Mutating a nanobody against a dirigent protein from Picea sitchensis

Target, the dirigent protein: MASSLLFPTLAMGMATLVMAAAGEGEMNMVFYMHDNLIRNNDETAFPVAGMNGSSSDPGKFGTLVVFSDVINERPQMNESNSHNIVGLAKGMYVNTNPVTGLHFLMVFTVVFQSKEYNGSSLEMQGTARFDQPTSEYAVVGGTGKFRFARGYALSTTESIYRGNAVMKLNTTFRTT

Starting nanobody, numbered sequentially along the chain: EVQLVESGGGLVQAGGSLRLSCVASGIDISDDILAWYRQPPGNERDWVATISERGSEYADSVKGRFTVSRDNAKNTLYLQMNSLEPEDTATYYCWDRMTNIWGQGTLVTVSS

Structure prediction before any mutation:
């Protein structure tokens, strides 16, 4: 089936994650995580706990946020992210910096919804450092087609506006 | 539209002081997250200091010698550098977290 997209594949005019070989036995994926903390009716991230009566401000030390963020191939922040969806990033982050509030422990699963990898996951953990242009997360595991995954993801900010962020994840990992 | 312009660099003898400025336009830096970075000759860009609404942090190599501050009325970020050492020689950049924009840099040379 010829697609009108840049990657003509199958069946369903949906986004296809482009895999590039980064080296022998390595896989590389580039995708965008859309974290919508404060928006009308389309929030993907919610503060759920915090220190002593201060549970709603992600910028405060100890605030815990639970999220289910869209992962797609689009860097642009917009209200409709239904196109080119690769999957979801599901997990939590907690503010771990008592001085500036700019460091977060990230723990999350990338659950793929693409045709080739539907239902497989990568498991990620590391520190998001909002006072630095790049953060690194470890790929600590995977499920399904990504069993035994180990690697890293480099996270850079594409944009931040009114509590919403788009983060580029450049992920490199091996499954063997 | 959004621009950060550093100034105040120059040649200074070890033990001296300089004050760098970073003037922002196209954004309001009140309650923004701003940082200073430096790139020594032939090296990668290193974090120096960050200022946010909640406080300031410093790299260990500059603690007690450098102070980051801002003047919201002038929309300007500052770096006060005291007790300068030759190892502080670098191009200094300001960086805005909200826009991910860098300035073009200002050169600081510390002679022994």
């Amino acid at each position: 089936m010829a697609s009108s997209l840049l990657f003509p594949t199958l069946a369903m005019g949906m986004a296809t994650l482009v895999m590039a070989a980064a080296g022998e036995g390595e896989m590389n994926m580039v995708f965008y995580m859309h974290d919508n903390l404060i928006r009308n009716n389309d929030e993907t991230a919610f503060p759920v706990a915090g220190m002593n009566g201060s549970s709603s401000d992600p910028g405060k030390f100890g605030t815990l946020v639970v999220f289910s963020d869209v992962i797609n191939e689009r860097p642009q922040m917009n209200e409709s992210n239904s196109h080119n969806i690769v999957g979801l990033a599901k997990g939590m982050y907690v503010n771990t910096n008592p001085v500036t509030g700019l460091h977060f422990l990230m723990v999350f699963t990338v659950v793929f919804q693409s045709k080739e990898y539907n239902g497989s996951s990568l498991e990620m953990q590391g520190t998001a450092r909002f006072d630095q242009p790049t953060s690194e997360y470890a790929v600590v595991g995977g499920t399904g087609k990504f069993r035994f995954a180990r690697g890293y993801a480099l996270s850079t900010t594409e944009s931040i506006y009114r509590g919403n962020a788009v983060m580029k994840l450049n992920t490199t990992f091996r499954t063997t | 539209e959004v621009q950060l312009v550093e100034s105040g660099g120059g040649l200074v003898q070890a033990g001296g002081s300089l004050r760098l400025s970073c003037v922002a336009s196209g954004i309001d830096i009140s309650d923004d997250i701003l940082a200073w970075y430096r790139q020594p000759p032939g090296n990668e860009r290193d974090w120096v200091a960050t200022i946010s609404e909640r406080g300031s942090e410093y790299a260990d190599s500059v603690k007690g010698r450098f102070t980051v501050s801002r003047d919201n009325a002038k929309n300007t970020l500052y770096l006060q550098m005291n007790s300068l050492e030759p190892e502080d020689t670098a191009t200094y950049y300001c960086w805005d977290r909200m826009t991910n924009i860098w300035g073009q840099g200002t050169l600081v040379t510390v002679s022994s």

All structures and binding effects here were predicted by computation, and none was measured.

Round 1. The starting nanobody, the first parent, received two mutations: S to G at position 52 in CDR2 and M to F at position 98 in CDR3. S52 had only grazed the target's T100 and L102, while M98 lay against its I160. The model suggested that the pair left affinity lower than before, so the parent was kept. No reliable binding pose emerged, which left the cause open. Glycine may have loosened the loop, or the rigid ring may have fitted less easily than flexible methionine.

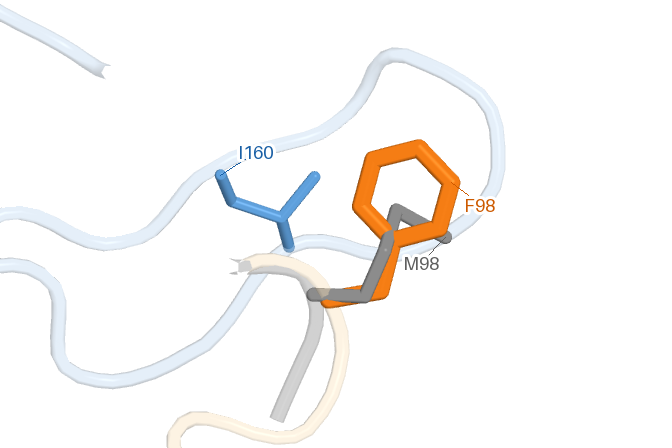
M to F at binder position 98 beside target I160, with the old side chain gray, the new one orange and the target blue. In every panel, a dashed line is a polar contact in that particular model; the description keeps to bonds found in a majority of the models.

Round 2. I became V at position 33 in CDR1, and R became I at position 97 in CDR3. I33 had rested on the target's L102. R97 had packed against target F130 and T157, hydrogen bonding to the backbone of the first and also to the second. The predicted effect on binding was detrimental, and both mutations were dropped. The variant could not be placed with confidence, but an isoleucine side chain cannot form hydrogen bonds, making position 97 a plausible cause.

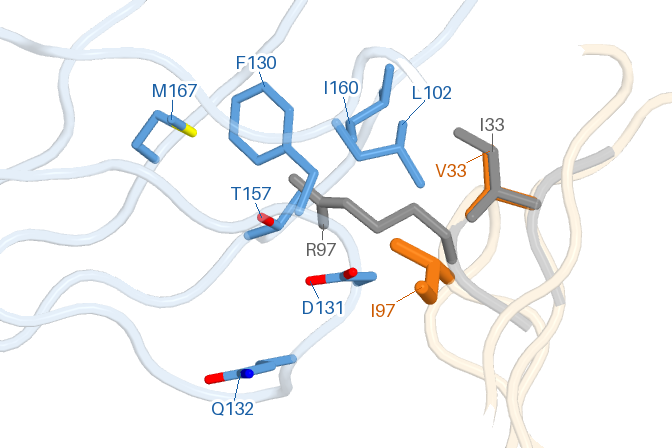
R to I at binder position 97 and I to V at 33, with target L102, F130, T157 and I160.

Round 3. Two CDR2 residues changed, T to S at position 50 and R to Y at position 54. T50 had packed on target D131. R54 had formed a salt bridge with target D57, bonded to the backbone of G59 and leaned on G59 and T100. By prediction, the pair probably left the nanobody binding more tightly, and this became the parent. S50 kept the packing on D131 and added a hydrogen bond to it. Y54 hydrogen bonded to D57 and lay across G59, K60 and T100. Elsewhere, binder S52 settled against target T100 and L102, binder E53 came near the like-charged target D57, and binder R97 stopped packing on T157. The small hydroxyl and the broad ring may together have outweighed the lost salt bridge.

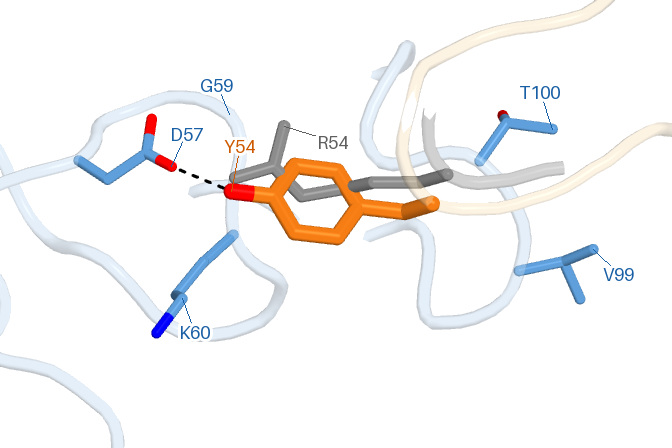
R to Y at binder position 54, with target D57, G59, K60 and T100.

Round 4. The mutations were I to T at position 33 and R to K at position 97. I33 had contacted target L102, while R97 had packed on target F130 and I160 and hydrogen bonded to T157 and the F130 backbone. Computed binding deteriorated sharply against the parent, which stayed in place. With no trustworthy pose, the reasons could only be inferred. Threonine brought a polar group to a hydrophobic contact, and lysine kept arginine's charge without its broad, flat tip.

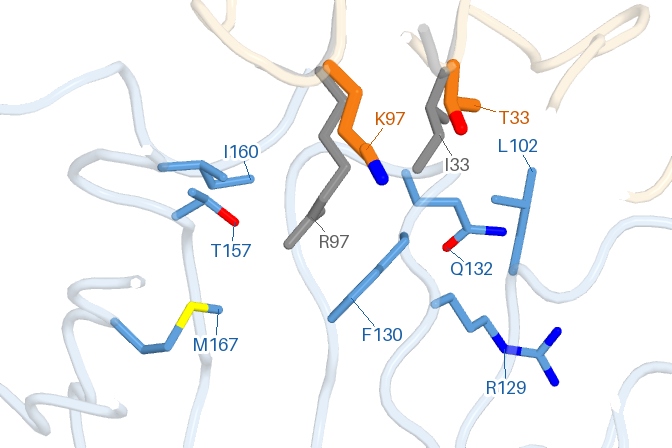
R to K at binder position 97 and I to T at 33, laid onto the parent's pose near target L102, F130, T157 and I160.

Round 5. S went back to T at position 50, alongside M to F at position 98. S50 had both packed on and hydrogen bonded to target D131, and M98 had just brushed target I160. In the model, the change seemed to hurt badly, and it was discarded without yielding a dependable pose. Phenylalanine at 98 had now appeared in two losing variants, although the restored methyl group at 50 could also have disturbed the bond to D131.

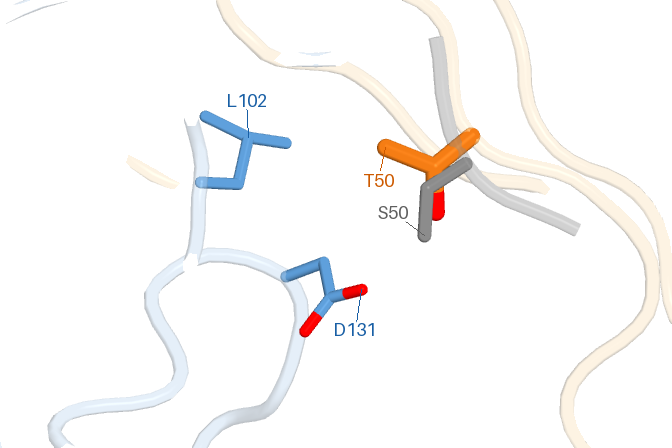
S to T at binder position 50, with target L102 and D131.

Round 6. Y was replaced by S at position 54, and R by P at position 97. Y54 had bonded to target D57 and covered G59, K60 and T100, while R97 had engaged target F130, T157 and I160. When the pair was tried, modelled binding dropped steeply, so the parent remained. No convincing complex formed in the prediction. Serine was probably too short to replace the ring, and proline both removed a long side chain and constrained the CDR3 backbone.

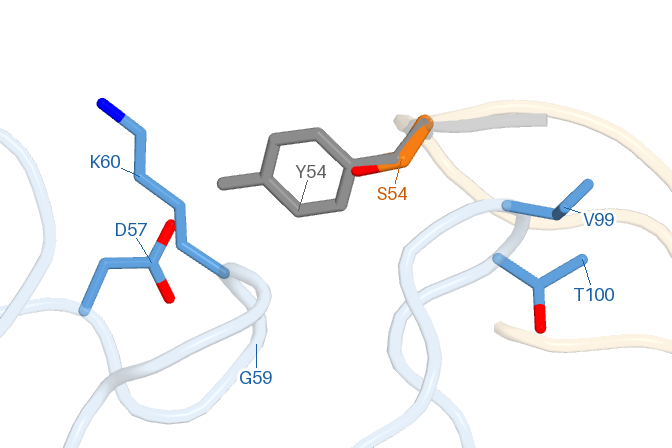
Y to S at binder position 54, laid onto the parent's pose near target D57, G59, K60 and T100.

Round 7. S became E at position 30 in CDR1, and M became K at position 98. S30 had made no lasting contact with the target, and M98 had only skimmed its I160. The model suggested that these mutations left affinity higher than before, and both were carried forward. E30 still made no stable contact, and K98 was just as marginal against I160, so the contacts did not explain the gain.

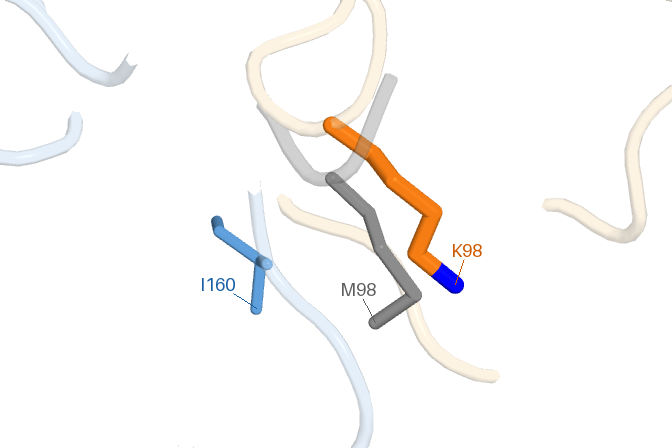
M to K at binder position 98, beside target I160.

Round 8. This round combined I to T at position 33 with K to Y at position 98. I33 was now packed against both L102 and F130 of the target, and K98 lightly touched its I160. The computed effect on binding was strongly detrimental, and the parent was retained. The pose was too uncertain to read. Both threonine at 33 and an aromatic ring at 98 had featured in earlier losses, so either might have been responsible.

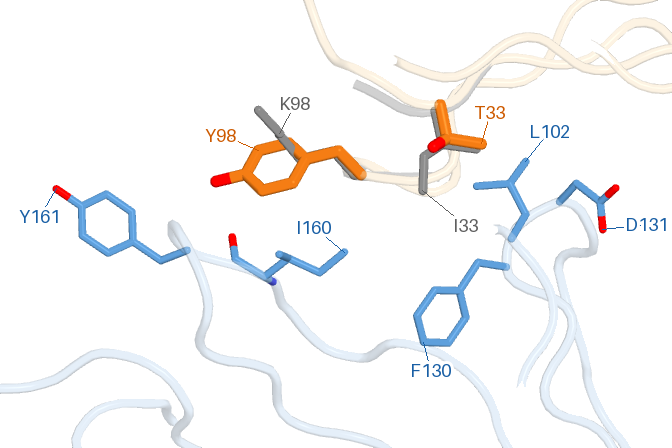
I to T at binder position 33 and K to Y at 98, laid onto the parent's pose near target L102, F130 and I160.

Round 9. S changed to M at position 50, and N to I at position 100 in CDR3. S50 had held target D131 by packing and a hydrogen bond, whereas binder N100 had scarcely reached target P133. The pair probably left the nanobody binding far less tightly, according to the model, and was set aside. There was no credible pose to inspect. Methionine would have put a longer, nonpolar chain where a hydroxyl had met the aspartate, though isoleucine's share was unknown.

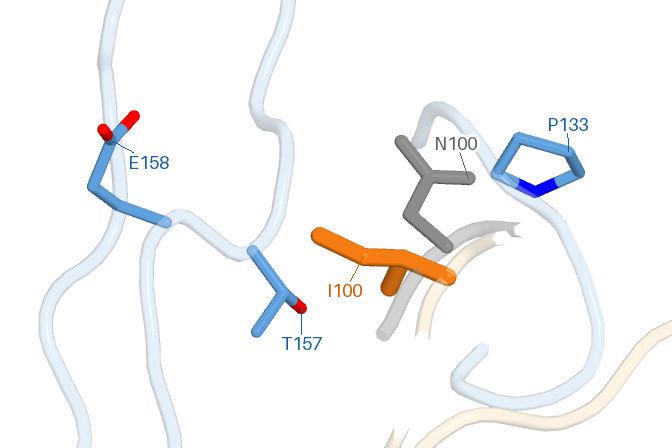
N to I at binder position 100, laid onto the parent's pose near target P133 and T157.

Round 10. A became E at position 35 in CDR1, and E became H at position 57 in CDR2. A35 had grazed target D131. Binder E57 had hydrogen bonded to target N97 and packed on T100, while sitting near the like charge of D131. Predicted binding deteriorated greatly, with no well-defined pose, and the parent stood. Histidine removed one negative charge near D131, but glutamate at 35 probably placed another right beside it. The bond to target N97 may also have been lost.

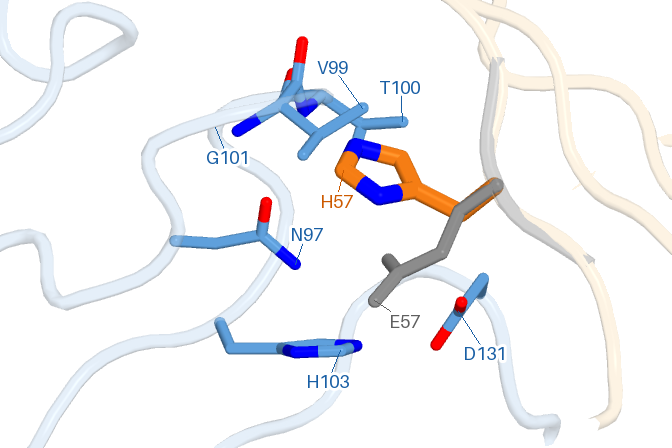
E to H at binder position 57, laid onto the parent's pose near target N97, T100 and D131.

Round 11. Two CDR1 mutations were made, I to V at position 33 and A to V at position 35. I33 had packed on target L102 and F130, and A35 had barely reached target D131. The change seemed to help in the prediction, and the variant became the parent. V33 kept L102 but gave up F130, V35 packed against D131, and binder K98 now packed on target I160. Slightly more bulk at 35 may have filled a gap. Valine at 33 had also been part of the loss in round 2, so its effect evidently could not be judged apart from its partner.

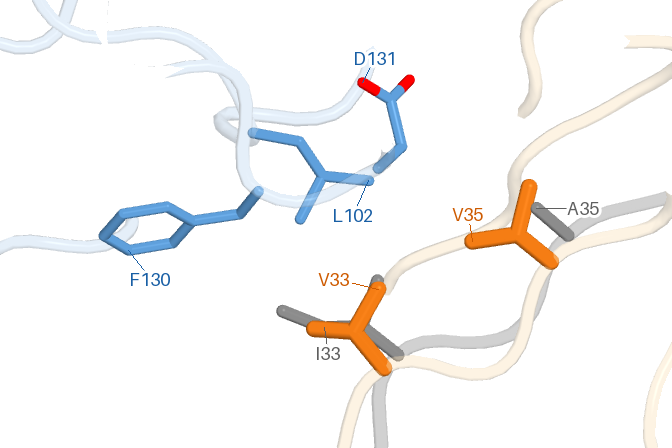
I to V at binder position 33 and A to V at 35, with target L102, F130 and D131.

Round 12. Y became F at position 54, and W became D at position 95 in CDR3. Y54 had bonded to target D57 and packed on G59, K60 and T100, while W95 had spanned target D131, Q132 and P133. With these mutations, binding dropped heavily in the model, and neither was kept. F54 retained G59 and T100 but lost D57 and K60, and D95 made no persistent contact. Binder S52 and K98 also lost their packing on target L102 and I160, respectively. New contacts from binder Y37 to target P133 and from binder R97 to the target's F130 backbone did not compensate. Trading a large ring for an acid near D131 was probably costly, as the missing hydroxyl may have been.

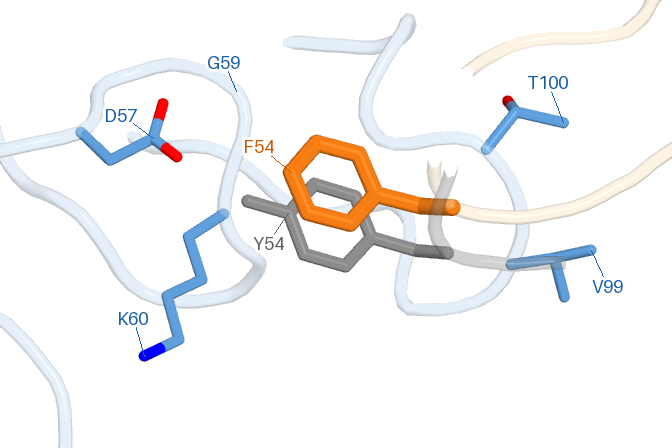
Y to F at binder position 54, with target D57, G59, K60 and T100.

Round 13. The mutations were S to A at position 52 and R to K at position 97. S52 had hydrogen bonded to the backbone of target T100 and packed on T100 and L102. R97 had packed on target F130 and I160. The model suggested that the pair left affinity far lower than before, and the parent was unchanged. A52 preserved the packing but not the hydrogen bond. K97 kept F130 and bonded to T157 but lost I160, and binder Y54 slipped off target T100. Both substitutions were conservative, which suggested that this site depended on fine details of the side chains.

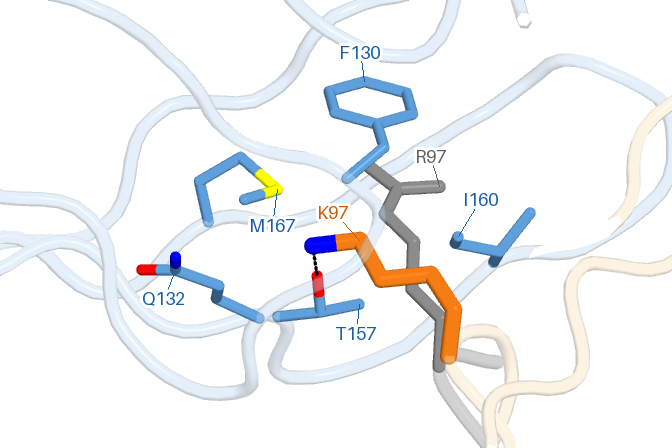
R to K at binder position 97, with target F130, T157 and I160.

Round 14. S became L at position 50, and Y became F at position 54. Their hydroxyls had been positioned for hydrogen bonds to target D131 and D57, respectively, and both residues had also packed against the target. The predicted effect on binding was severely detrimental, so the pair was rejected. Although no firm pose was obtained, both aspartates would have lost a bonding partner, and leucine may have crowded D131.

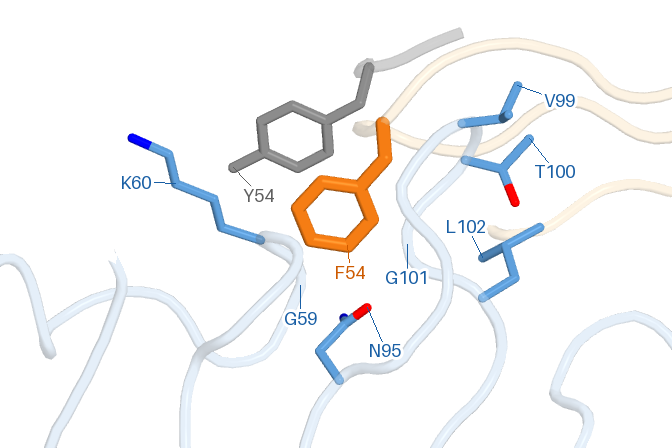
Y to F at binder position 54, laid onto the parent's pose near target G59, K60 and T100.

Round 15. G changed to I at position 55 in CDR2, and N to D at position 100. G55 had made a backbone-to-backbone hydrogen bond with target V99, while binder N100 had lightly touched target P133 and T157. Judging by the model, the nanobody probably bound much less tightly, and the parent was kept. The variant had no settled pose. Branched isoleucine may have prevented a backbone shape that glycine allowed, although the added negative charge could also have mattered.

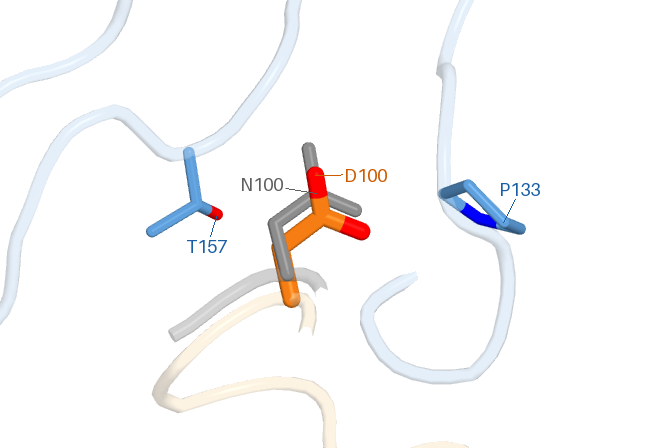
N to D at binder position 100, laid onto the parent's pose near target P133 and T157.

Round 16. E became T at position 57, and R became Q at position 97. Binder E57 had hydrogen bonded to target N97 and T100 and packed on V99 and T100, still close to D131. Binder R97 had lain against target F130 and I160. Computed binding deteriorated markedly against the parent, and the mutations were not adopted. No pose could be trusted, but both replacements were shorter and uncharged, and may have failed to reach their partners.

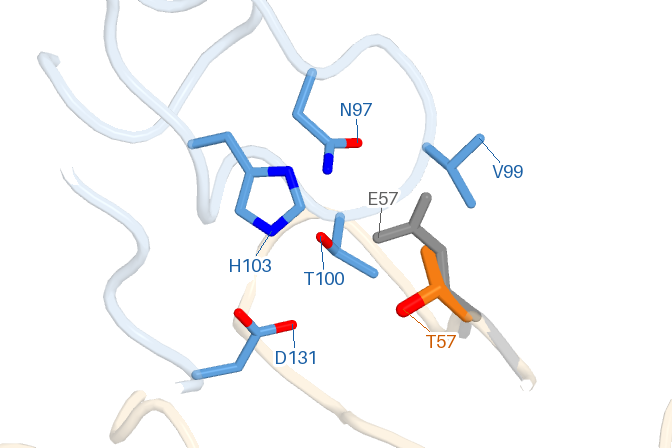
E to T at binder position 57, laid onto the parent's pose near target N97, V99, T100 and D131.

The best design was the parent from round 11, which had a confidently modelled interface and was predicted to bind far better than the start. It carried S to E at position 30, I to V at 33, A to V at 35, T to S at 50, R to Y at 54 and M to K at 98.

Final nanobody: EVQLVESGGGLVQAGGSLRLSCVASGIDIEDDVLVWYRQPPGNERDWVASISEYGSEYADSVKGRFTVSRDNAKNTLYLQMNSLEPEDTATYYCWDRKTNIWGQGTLVTVSS

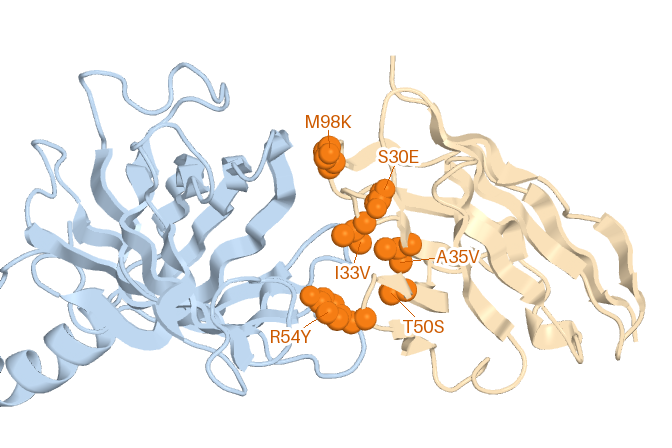
The whole final complex, with the target pale blue, the binder pale orange and side chains that differ from the start as orange spheres.

Because mutations came in pairs, the preferences at single positions remained inferences. Around the target's D131 loop, the predictions favored a small hydroxyl at binder position 50, a compact hydrophobic valine at 35 and the broad ring of W95. The binder's framework contributed too, with Y37 bonding to the D131 backbone and W102 resting on target P133.

In CDR2, the predictions favored packing combined with hydrogen bonds: Y54 for target D57, G59 and K60, S52 and G55 for the backbone of target T100 and V99, and E57 for target N97 and T100, despite its charge lying near D131. The target's hydrophobic L102, F130 and I160 were best met by an aliphatic residue at binder position 33, arginine at 97 and a flexible chain such as lysine at 98.

The binder changes to avoid, on these predictions, were aromatic rings at 98, threonine at 33, bulky nonpolar residues at 50, new acids at 35 or 95, and loss of the hydroxyl at 52 or the tyrosine at 54. Every variant that replaced binder G55, E57, R97 or N100 was also predicted to bind less well than its parent.